# Tuning a minibinder for a type I restriction enzyme endonuclease domain-containing protein

The target is a bacterial type I restriction enzyme endonuclease domain-containing protein.

Target sequence: MGEDLINLEKESDILGLSAEEKAFYDAILKPPSIKKFYTDETLKQIAVELTDIVRKSKTIDWERKESTRAKMRLAVKKLLRKYKYPPENQEEALDIVIRQAENIEYNNLIYV

Starting minibinder: SNMSEEEREDEAYRRVRYKAIRKAEEVGVDPKVAGQIIIKTANAAEDAGEKDYDKIYELVKAEIDAAQ

Structure prediction before any mutation:
Amino acid sequence: MGEDLINLEKESDILGLSAEEKAFYDAILKPPSIKKFYTDETLKQIAVELTDIVRKSKTIDWERKESTRAKMRLAVKKLLRKYKYPPENQEEALDIVIRQAENIEYNNLIYV
Amino acid sequence: SNMSEEEREDEAYRRVRYKAIRKAEEVGVDPKVAGQIIIKTANAAEDAGEKDYDKIYELVKAEIDAAQ
Repeated sequence: MGEDLINLEKESDILGLSAEEKAFYDAILKPPSIKKFYTDETLKQIAVELTDIVRKSKTIDWERKESTRAKMRLAVKKLLRKYKYPPENQEEALDIVIRQAENIEYNNLIYV
Repeated sequence: SNMSEEEREDEAYRRVRYKAIRKAEEVGVDPKVAGQIIIKTANAAEDAGEKDYDKIYELVKAEIDAAQ
């Protein structure tokens, strides 16, 4: 339990991910066997592209517009399919990414 | 109907992925290499218009065999 958490933190630090990218990296790695089938470079690229989708989706009224959330969810699903993420894990990963995007937006409002 | 088509595609892809991973284990190909083959080969076939997931699997299988 604690050793696994420590290893995840060390792996994201080794990859050179920003704090935002680390959050999305952790979301896509939540299922225990995902990392086994991706190189570190691929995992980093997925996290970077995912973060880019979230940033681009936050242009206006993200939390007030259901259509904006639906569009972001579709873009994330297309990214997961591009990288052949296991279909059985996609819905949970989508849910976590959406929740994490909401947390990042909330924090930005607080500090800006 | 859109949900049914999407569910069929997800199920077909799940089977391709599962069979490819098993094939890689059988012939001793590194799981990370198998993952890269699945990404590149399946995307290339889909981009070329292939809709038959049995054919997509055969393409992936051939690349896994070549990577031994």

Every structure and every effect on binding described here is a computer prediction, with nothing measured in the lab.

## Trial 1: P31A

P31A is predicted to be tolerated, ranking about level with the starting design. The proline, in the binder's second helix, rests against the target's K36 and F37, which alanine only grazes. Meanwhile, binder K32 gains a backbone-to-backbone hydrogen bond with target K36, perhaps offsetting the loss. The starting design remains the template, meaning the best design so far and the one each new mutation is made on.

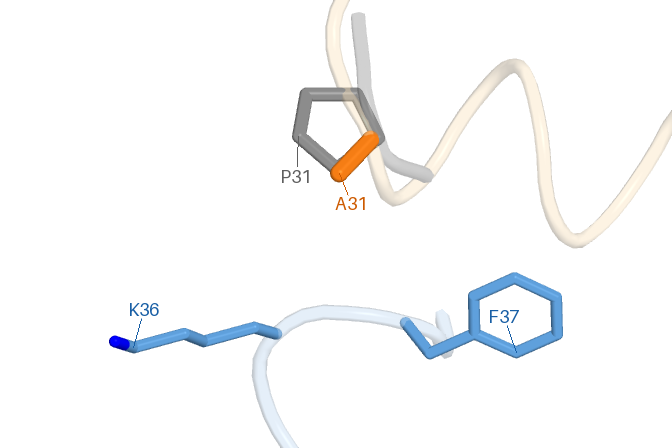
P31A beside target K36 and F37, with the old side chain in gray, the new one in orange and target residues in blue. Dashes in these pictures mark polar contacts in a single prediction; the discussion ignores those that don't recur across predictions.

## Trial 2: P31V

With P31V, the predicted effect is neutral. Valine keeps the nonpolar contact with target F37 but gives up K36, and elsewhere binder R17 gains a salt bridge to target E88. The proline ring seems dispensable, but the template is unchanged.

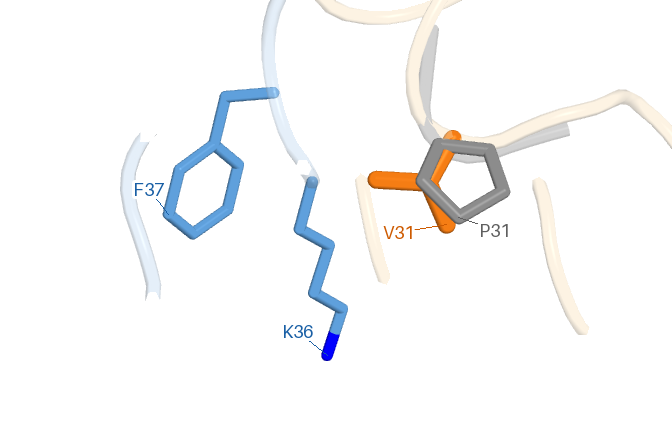
P31V with target K36 and F37.

## Trial 3: R17H

R17H underperforms in silico and is dropped. The arginine, in the binder's first helix, lies against target P86. Histidine touches both P86 and P87, and binder Y13 and Y18 form new hydrogen bonds, so lost contacts are not the explanation. Arginine's reach and dependable positive charge may matter with the target's acidic E88 nearby.

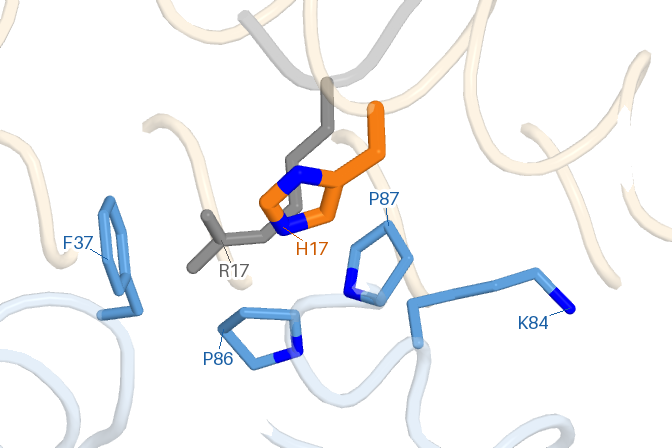
R17H with target F37, K84, P86 and P87.

## Trial 4: Y13K

Y13K is a far poorer predicted binder, with no reliable placement on the target. The tyrosine, also in the first helix, lies against target K84 and P87 and hydrogen-bonds to the K84 backbone. A flexible lysine probably cannot stand in for that flat ring, and it adds positive charge to an already basic neighborhood. Tyrosine stays.

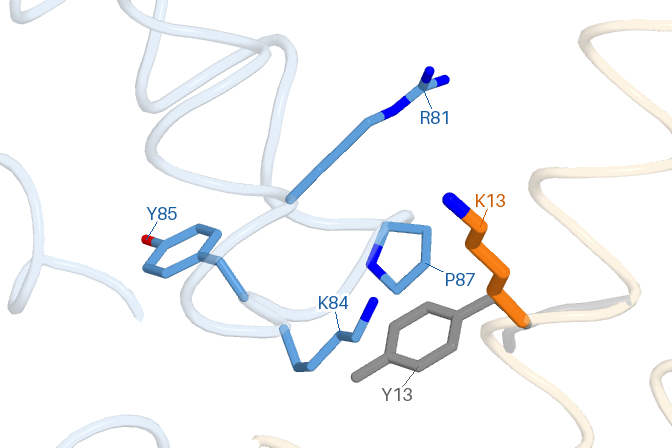
Y13K laid onto the template's pose, with target R81, K84, Y85 and P87.

## Trial 5: I39N

I39N ranks far worse, and the complex can no longer be modelled with confidence. From the second helix, the isoleucine nestles against target Y38, Y83 and K84. Aromatic rings and the hydrocarbon stem of a lysine favor a greasy partner, so a polar amide is likely a poor match. The mutation is discarded.

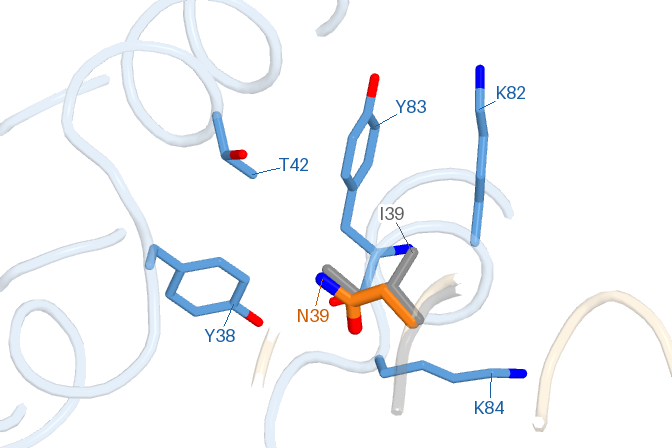
I39N laid onto the template's pose, with target Y38, T42, K82, Y83 and K84.

## Trial 6: I39L

I39L outperforms the template in silico. Leucine keeps the contacts with target Y83 and K84 and lets go of Y38. Elsewhere, binder E6 settles against target R81 and binder R14 against target E88, while binder I38 leaves target K84.

Leucine is about as hydrophobic as isoleucine but branches farther from the backbone, which may fit this spot better and generally suits a helix. The I39L design becomes the template.

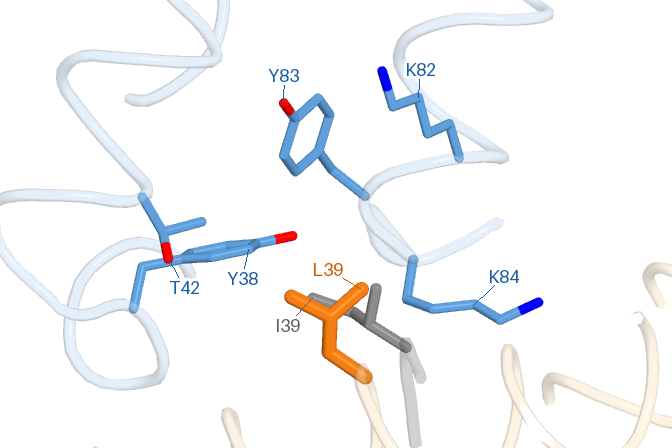
I39L with target Y38, T42, K82, Y83 and K84.

## Trial 7: R17Q

R17Q is predicted to be severely damaging and is not kept. Where arginine leans on target P86, glutamine merely brushes K84, P86 and P87. Binder R14 also loses target E88, and binder P31 loses target F37. Like histidine, glutamine is shorter than arginine and lacks its firm charge, and either difference could be responsible.

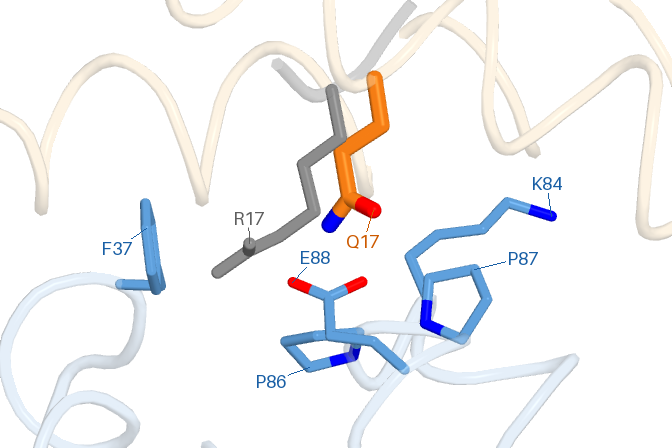
R17Q with target F37, K84, P86, P87 and E88.

## Trial 8: Y13W

The predicted effect of Y13W is strongly negative, so tyrosine is retained. In this template, the tyrosine touches target K84 and P87, though without its earlier backbone hydrogen bond. Tryptophan holds only K84, and binder R14 slips off target E88. Being aromatic is apparently not enough, and the larger ring system may be the wrong shape to meet both residues.

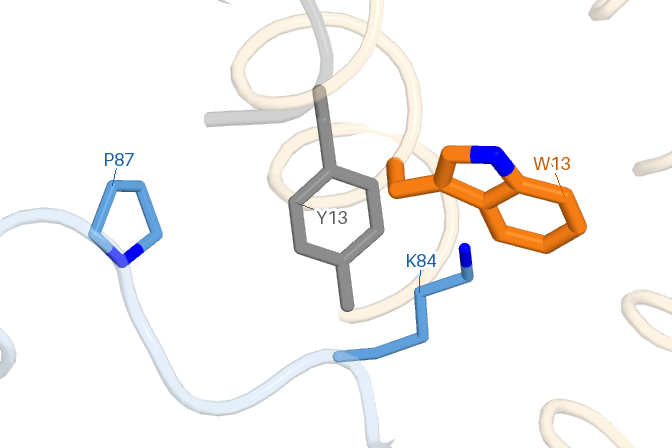
Y13W with target K84 and P87.

## Trial 9: L39T

L39T underperforms badly in silico, leaving the binder without a trustworthy position. Threonine is smaller and more polar than leucine, so it probably cannot cover target Y83 and K84 in the same way. Together with the asparagine result, this points to a need for a sizeable hydrophobic side chain. Leucine remains.

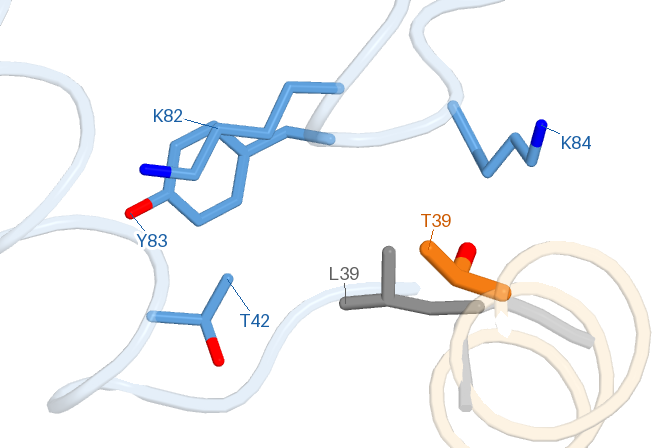
L39T laid onto the template's pose, with target T42, K82, Y83 and K84.

## Trial 10: R17E

R17E ranks far worse and is rejected, with no dependable model of the complex. Glutamate shortens the side chain that lay against target P86 and reverses its charge, which could bring repulsion from target E88. Repulsion cannot be the whole story at this position, since neutral glutamine also fares very poorly.

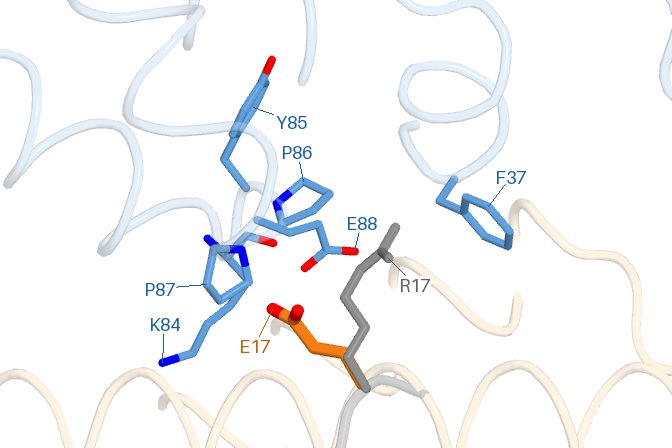
R17E laid onto the template's pose, with target F37, K84, Y85, P86, P87 and E88.

## Trial 11: N43Y

N43Y is a much poorer predicted binder, and its docking becomes uncertain. The asparagine, a turn along the second helix from L39, hydrogen-bonds to the target's K82 backbone and to K84. Its compact amide can both donate and accept hydrogen bonds close to the helix. A bulky tyrosine is unlikely to reproduce that geometry, and asparagine keeps its place.

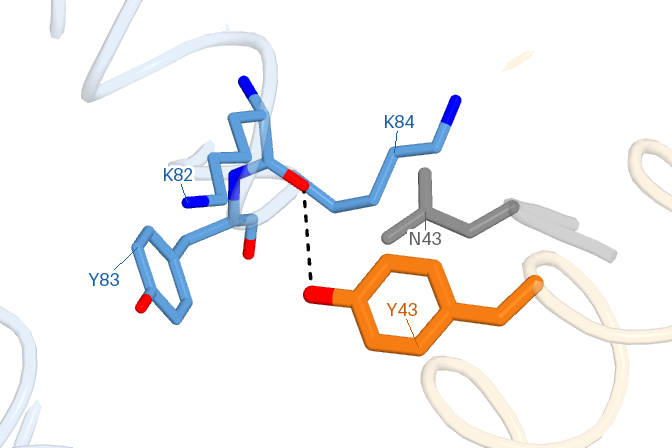
N43Y with target K82, Y83 and K84.

## Trial 12: I21M

For I21M, the predicted effect is sharply negative. Methionine still meets target F37 from the first helix, as isoleucine does, but binder P31 loses target K36 and F37, and binder R14 loses target E88. The stiffer, branched isoleucine may help seat F37 between the binder's helices, so keeping a residue's own contact need not preserve those around it. The template stands.

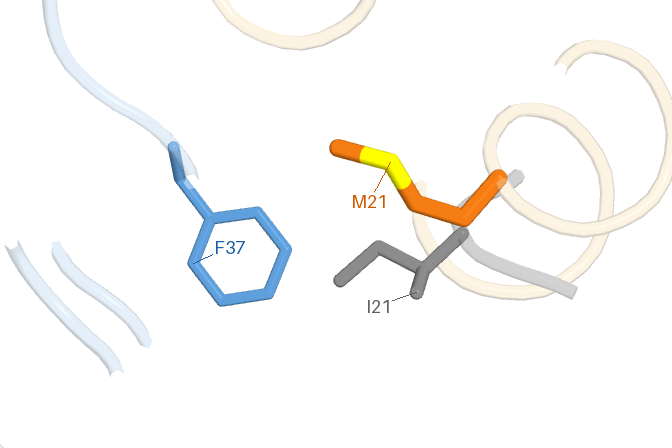
I21M with target F37.

## Trial 13: A42Y

A42Y is predicted to be tolerated, with no real change in rank. The alanine, in the second helix, hardly reaches target K84, whereas tyrosine lies against it. Binder R17 gains a salt bridge to target E88 as binder R14 loses its contact there. There seems to be room for a ring, but the added contact brings no net benefit and is not carried forward.

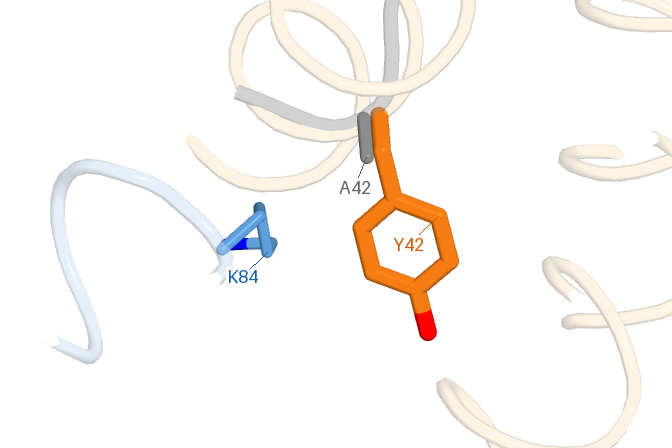
A42Y with target K84.

## Trial 14: R14M

R14M ranks worse than the template and is set aside. The arginine extends from the first helix to target E88, while methionine touches P87 instead. Although the arginine forms no salt bridge in this model, its positive charge may complement the acidic E88 in a way that a neutral side chain cannot.

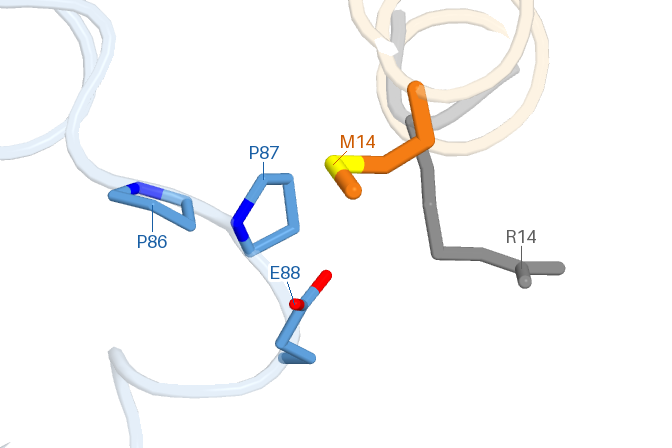
R14M with target P86, P87 and E88.

## Trial 15: A42G

A42G underperforms in silico, so alanine stays. Glycine, like alanine, only skims target K84. Farther away, binder R14 loses target E88 and binder P31 loses target K36, though binder I38 regains target K84. Since both alanine and tyrosine are acceptable here, the cost may come from glycine's tendency to loosen a helix.

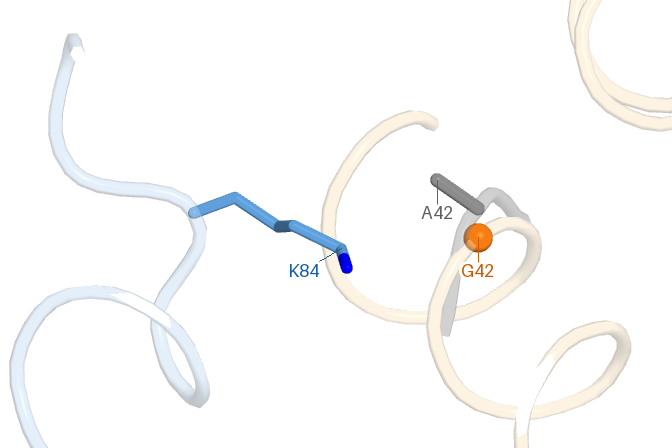
A42G with target K84.

## Trial 16: P31A

P31A, now made alongside L39, is predicted to be advantageous. This time alanine sits against target K36 and F37, preserving the proline's contacts. Binder R17 gains a salt bridge to target E88, while binder R14 leaves E88 and binder Q36 loses a hydrogen bond to target T42.

The same mutation was neutral in the starting design, so its value appears to depend on position 39. Leucine may shift the helix enough for a small side chain to fit well. The new salt bridge is unlikely to be the sole cause, as it also appeared with P31V and A42Y without a benefit. I39L+P31A becomes the template.

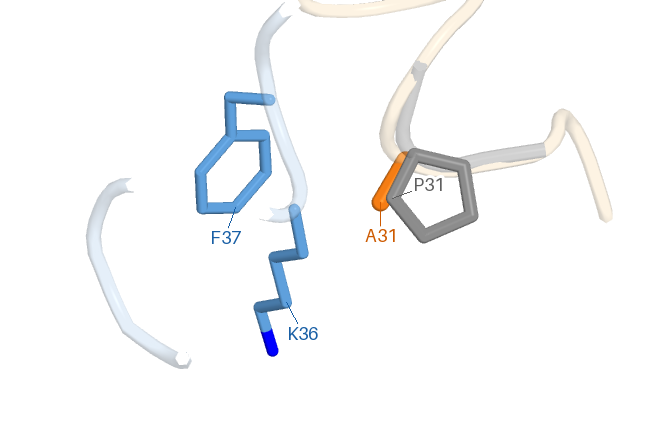
P31A in the L39 design, with target K36 and F37.

## Trial 17: R17Y

R17Y is predicted to be highly damaging and goes no further. Tyrosine touches target P86 and P87, but offers E88 a hydrogen bond in place of arginine's salt bridge. Binder A31 also comes away from target K36 and F37. As with histidine, a ring against the prolines does not seem to replace a long, positively charged side chain.

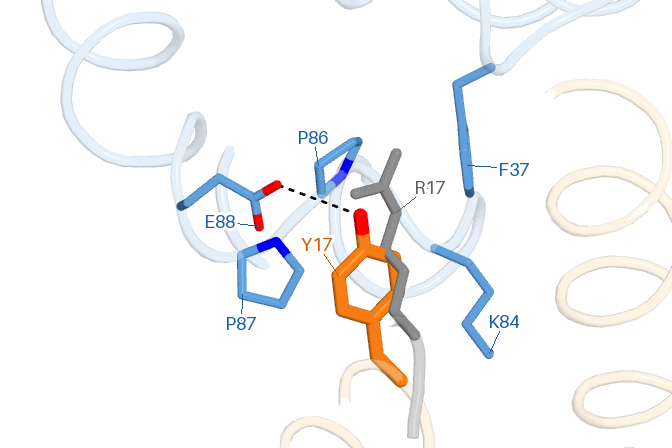
R17Y with target F37, K84, P86, P87 and E88.

## Trial 18: Y13L

Y13L is a far poorer predicted binder, for which no convincing bound arrangement emerges. Leucine is hydrophobic, but lacks the flat face and length of the tyrosine that meets target K84 and P87. Given the lysine and tryptophan results, the site appears to call for tyrosine's particular shape, and the template keeps it.

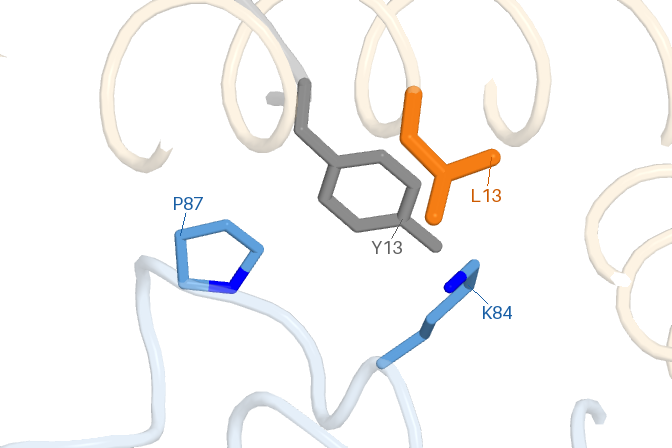
Y13L laid onto the template's pose, with target K84 and P87.

## Trial 19: V33K

The predicted effect of V33K is negative, and valine is kept. Neither side chain makes a lasting contact with the target from this spot in the second helix. Elsewhere, binder R14 moves from target P87 to E88, binder D10 meets target P87, and binder K32 hydrogen-bonds to the target's Y38 backbone. These shifts do not readily explain the decline.

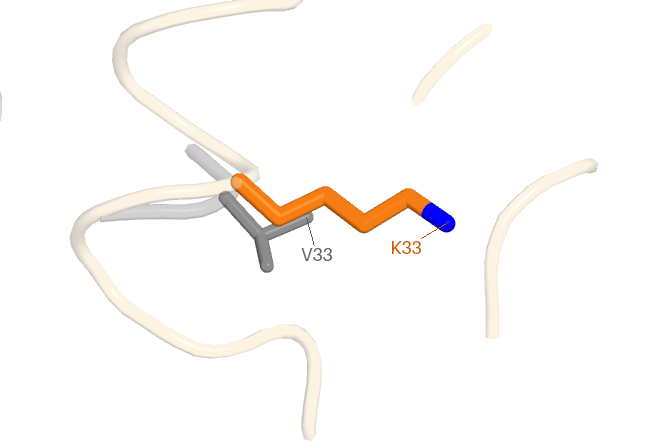
V33K, with no target residue close enough to be drawn.

## The resulting design

The best design overall carries P31A+I39L. It is a far better predicted binder than the starting design, and its interface is modelled with confidence.

Final minibinder: SNMSEEEREDEAYRRVRYKAIRKAEEVGVDAKVAGQIILKTANAAEDAGEKDYDKIYELVKAEIDAAQ

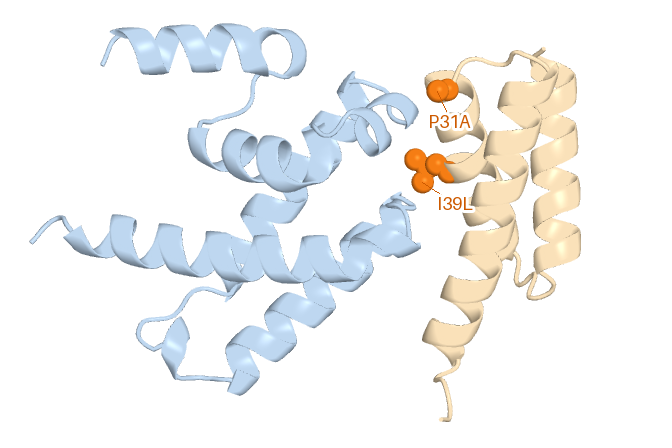
The whole final complex, with the target in pale blue, the binder in pale orange and the side chains changed by P31A+I39L as orange spheres.

## What this target wants from a binder

The predictions favor a binder that surrounds the target's stretch from R81 to E88, especially K84. On the second helix, binder position 39 needs a substantial hydrophobic side chain against target Y83 and K84, with leucine the best of those tried. Binder N43 supplies a compact amide for the target's K82 backbone and K84. Acidic residues complete this region, with binder E46 pairing with target K84 and binder E6, E9 and D10 with target R81, though none was mutated to test its importance.

On the first helix, the models prefer tyrosine at 13, against target K84 and P87, and arginine at 17, which lies along target P86 and forms a salt bridge with E88. Every replacement tried at these positions ranks worse, usually by a wide margin. Arginine also outranks methionine at binder position 14, near target P87 and E88.

A second patch centers on target F37. It favors branched isoleucine at binder position 21 and, once L39 is present, a small alanine at 31. Nearby, binder K32 meets target K36 and Y38, and binder Q36 meets target T39.

In the binder, the predictions argue against polar residues at 39, a bulky ring at 43, methionine at 21, glycine at 42 and lysine at 33. They also give little reason to chase extra contacts: both retained mutations are modest swaps between nonpolar side chains, and neither adds a contact of its own.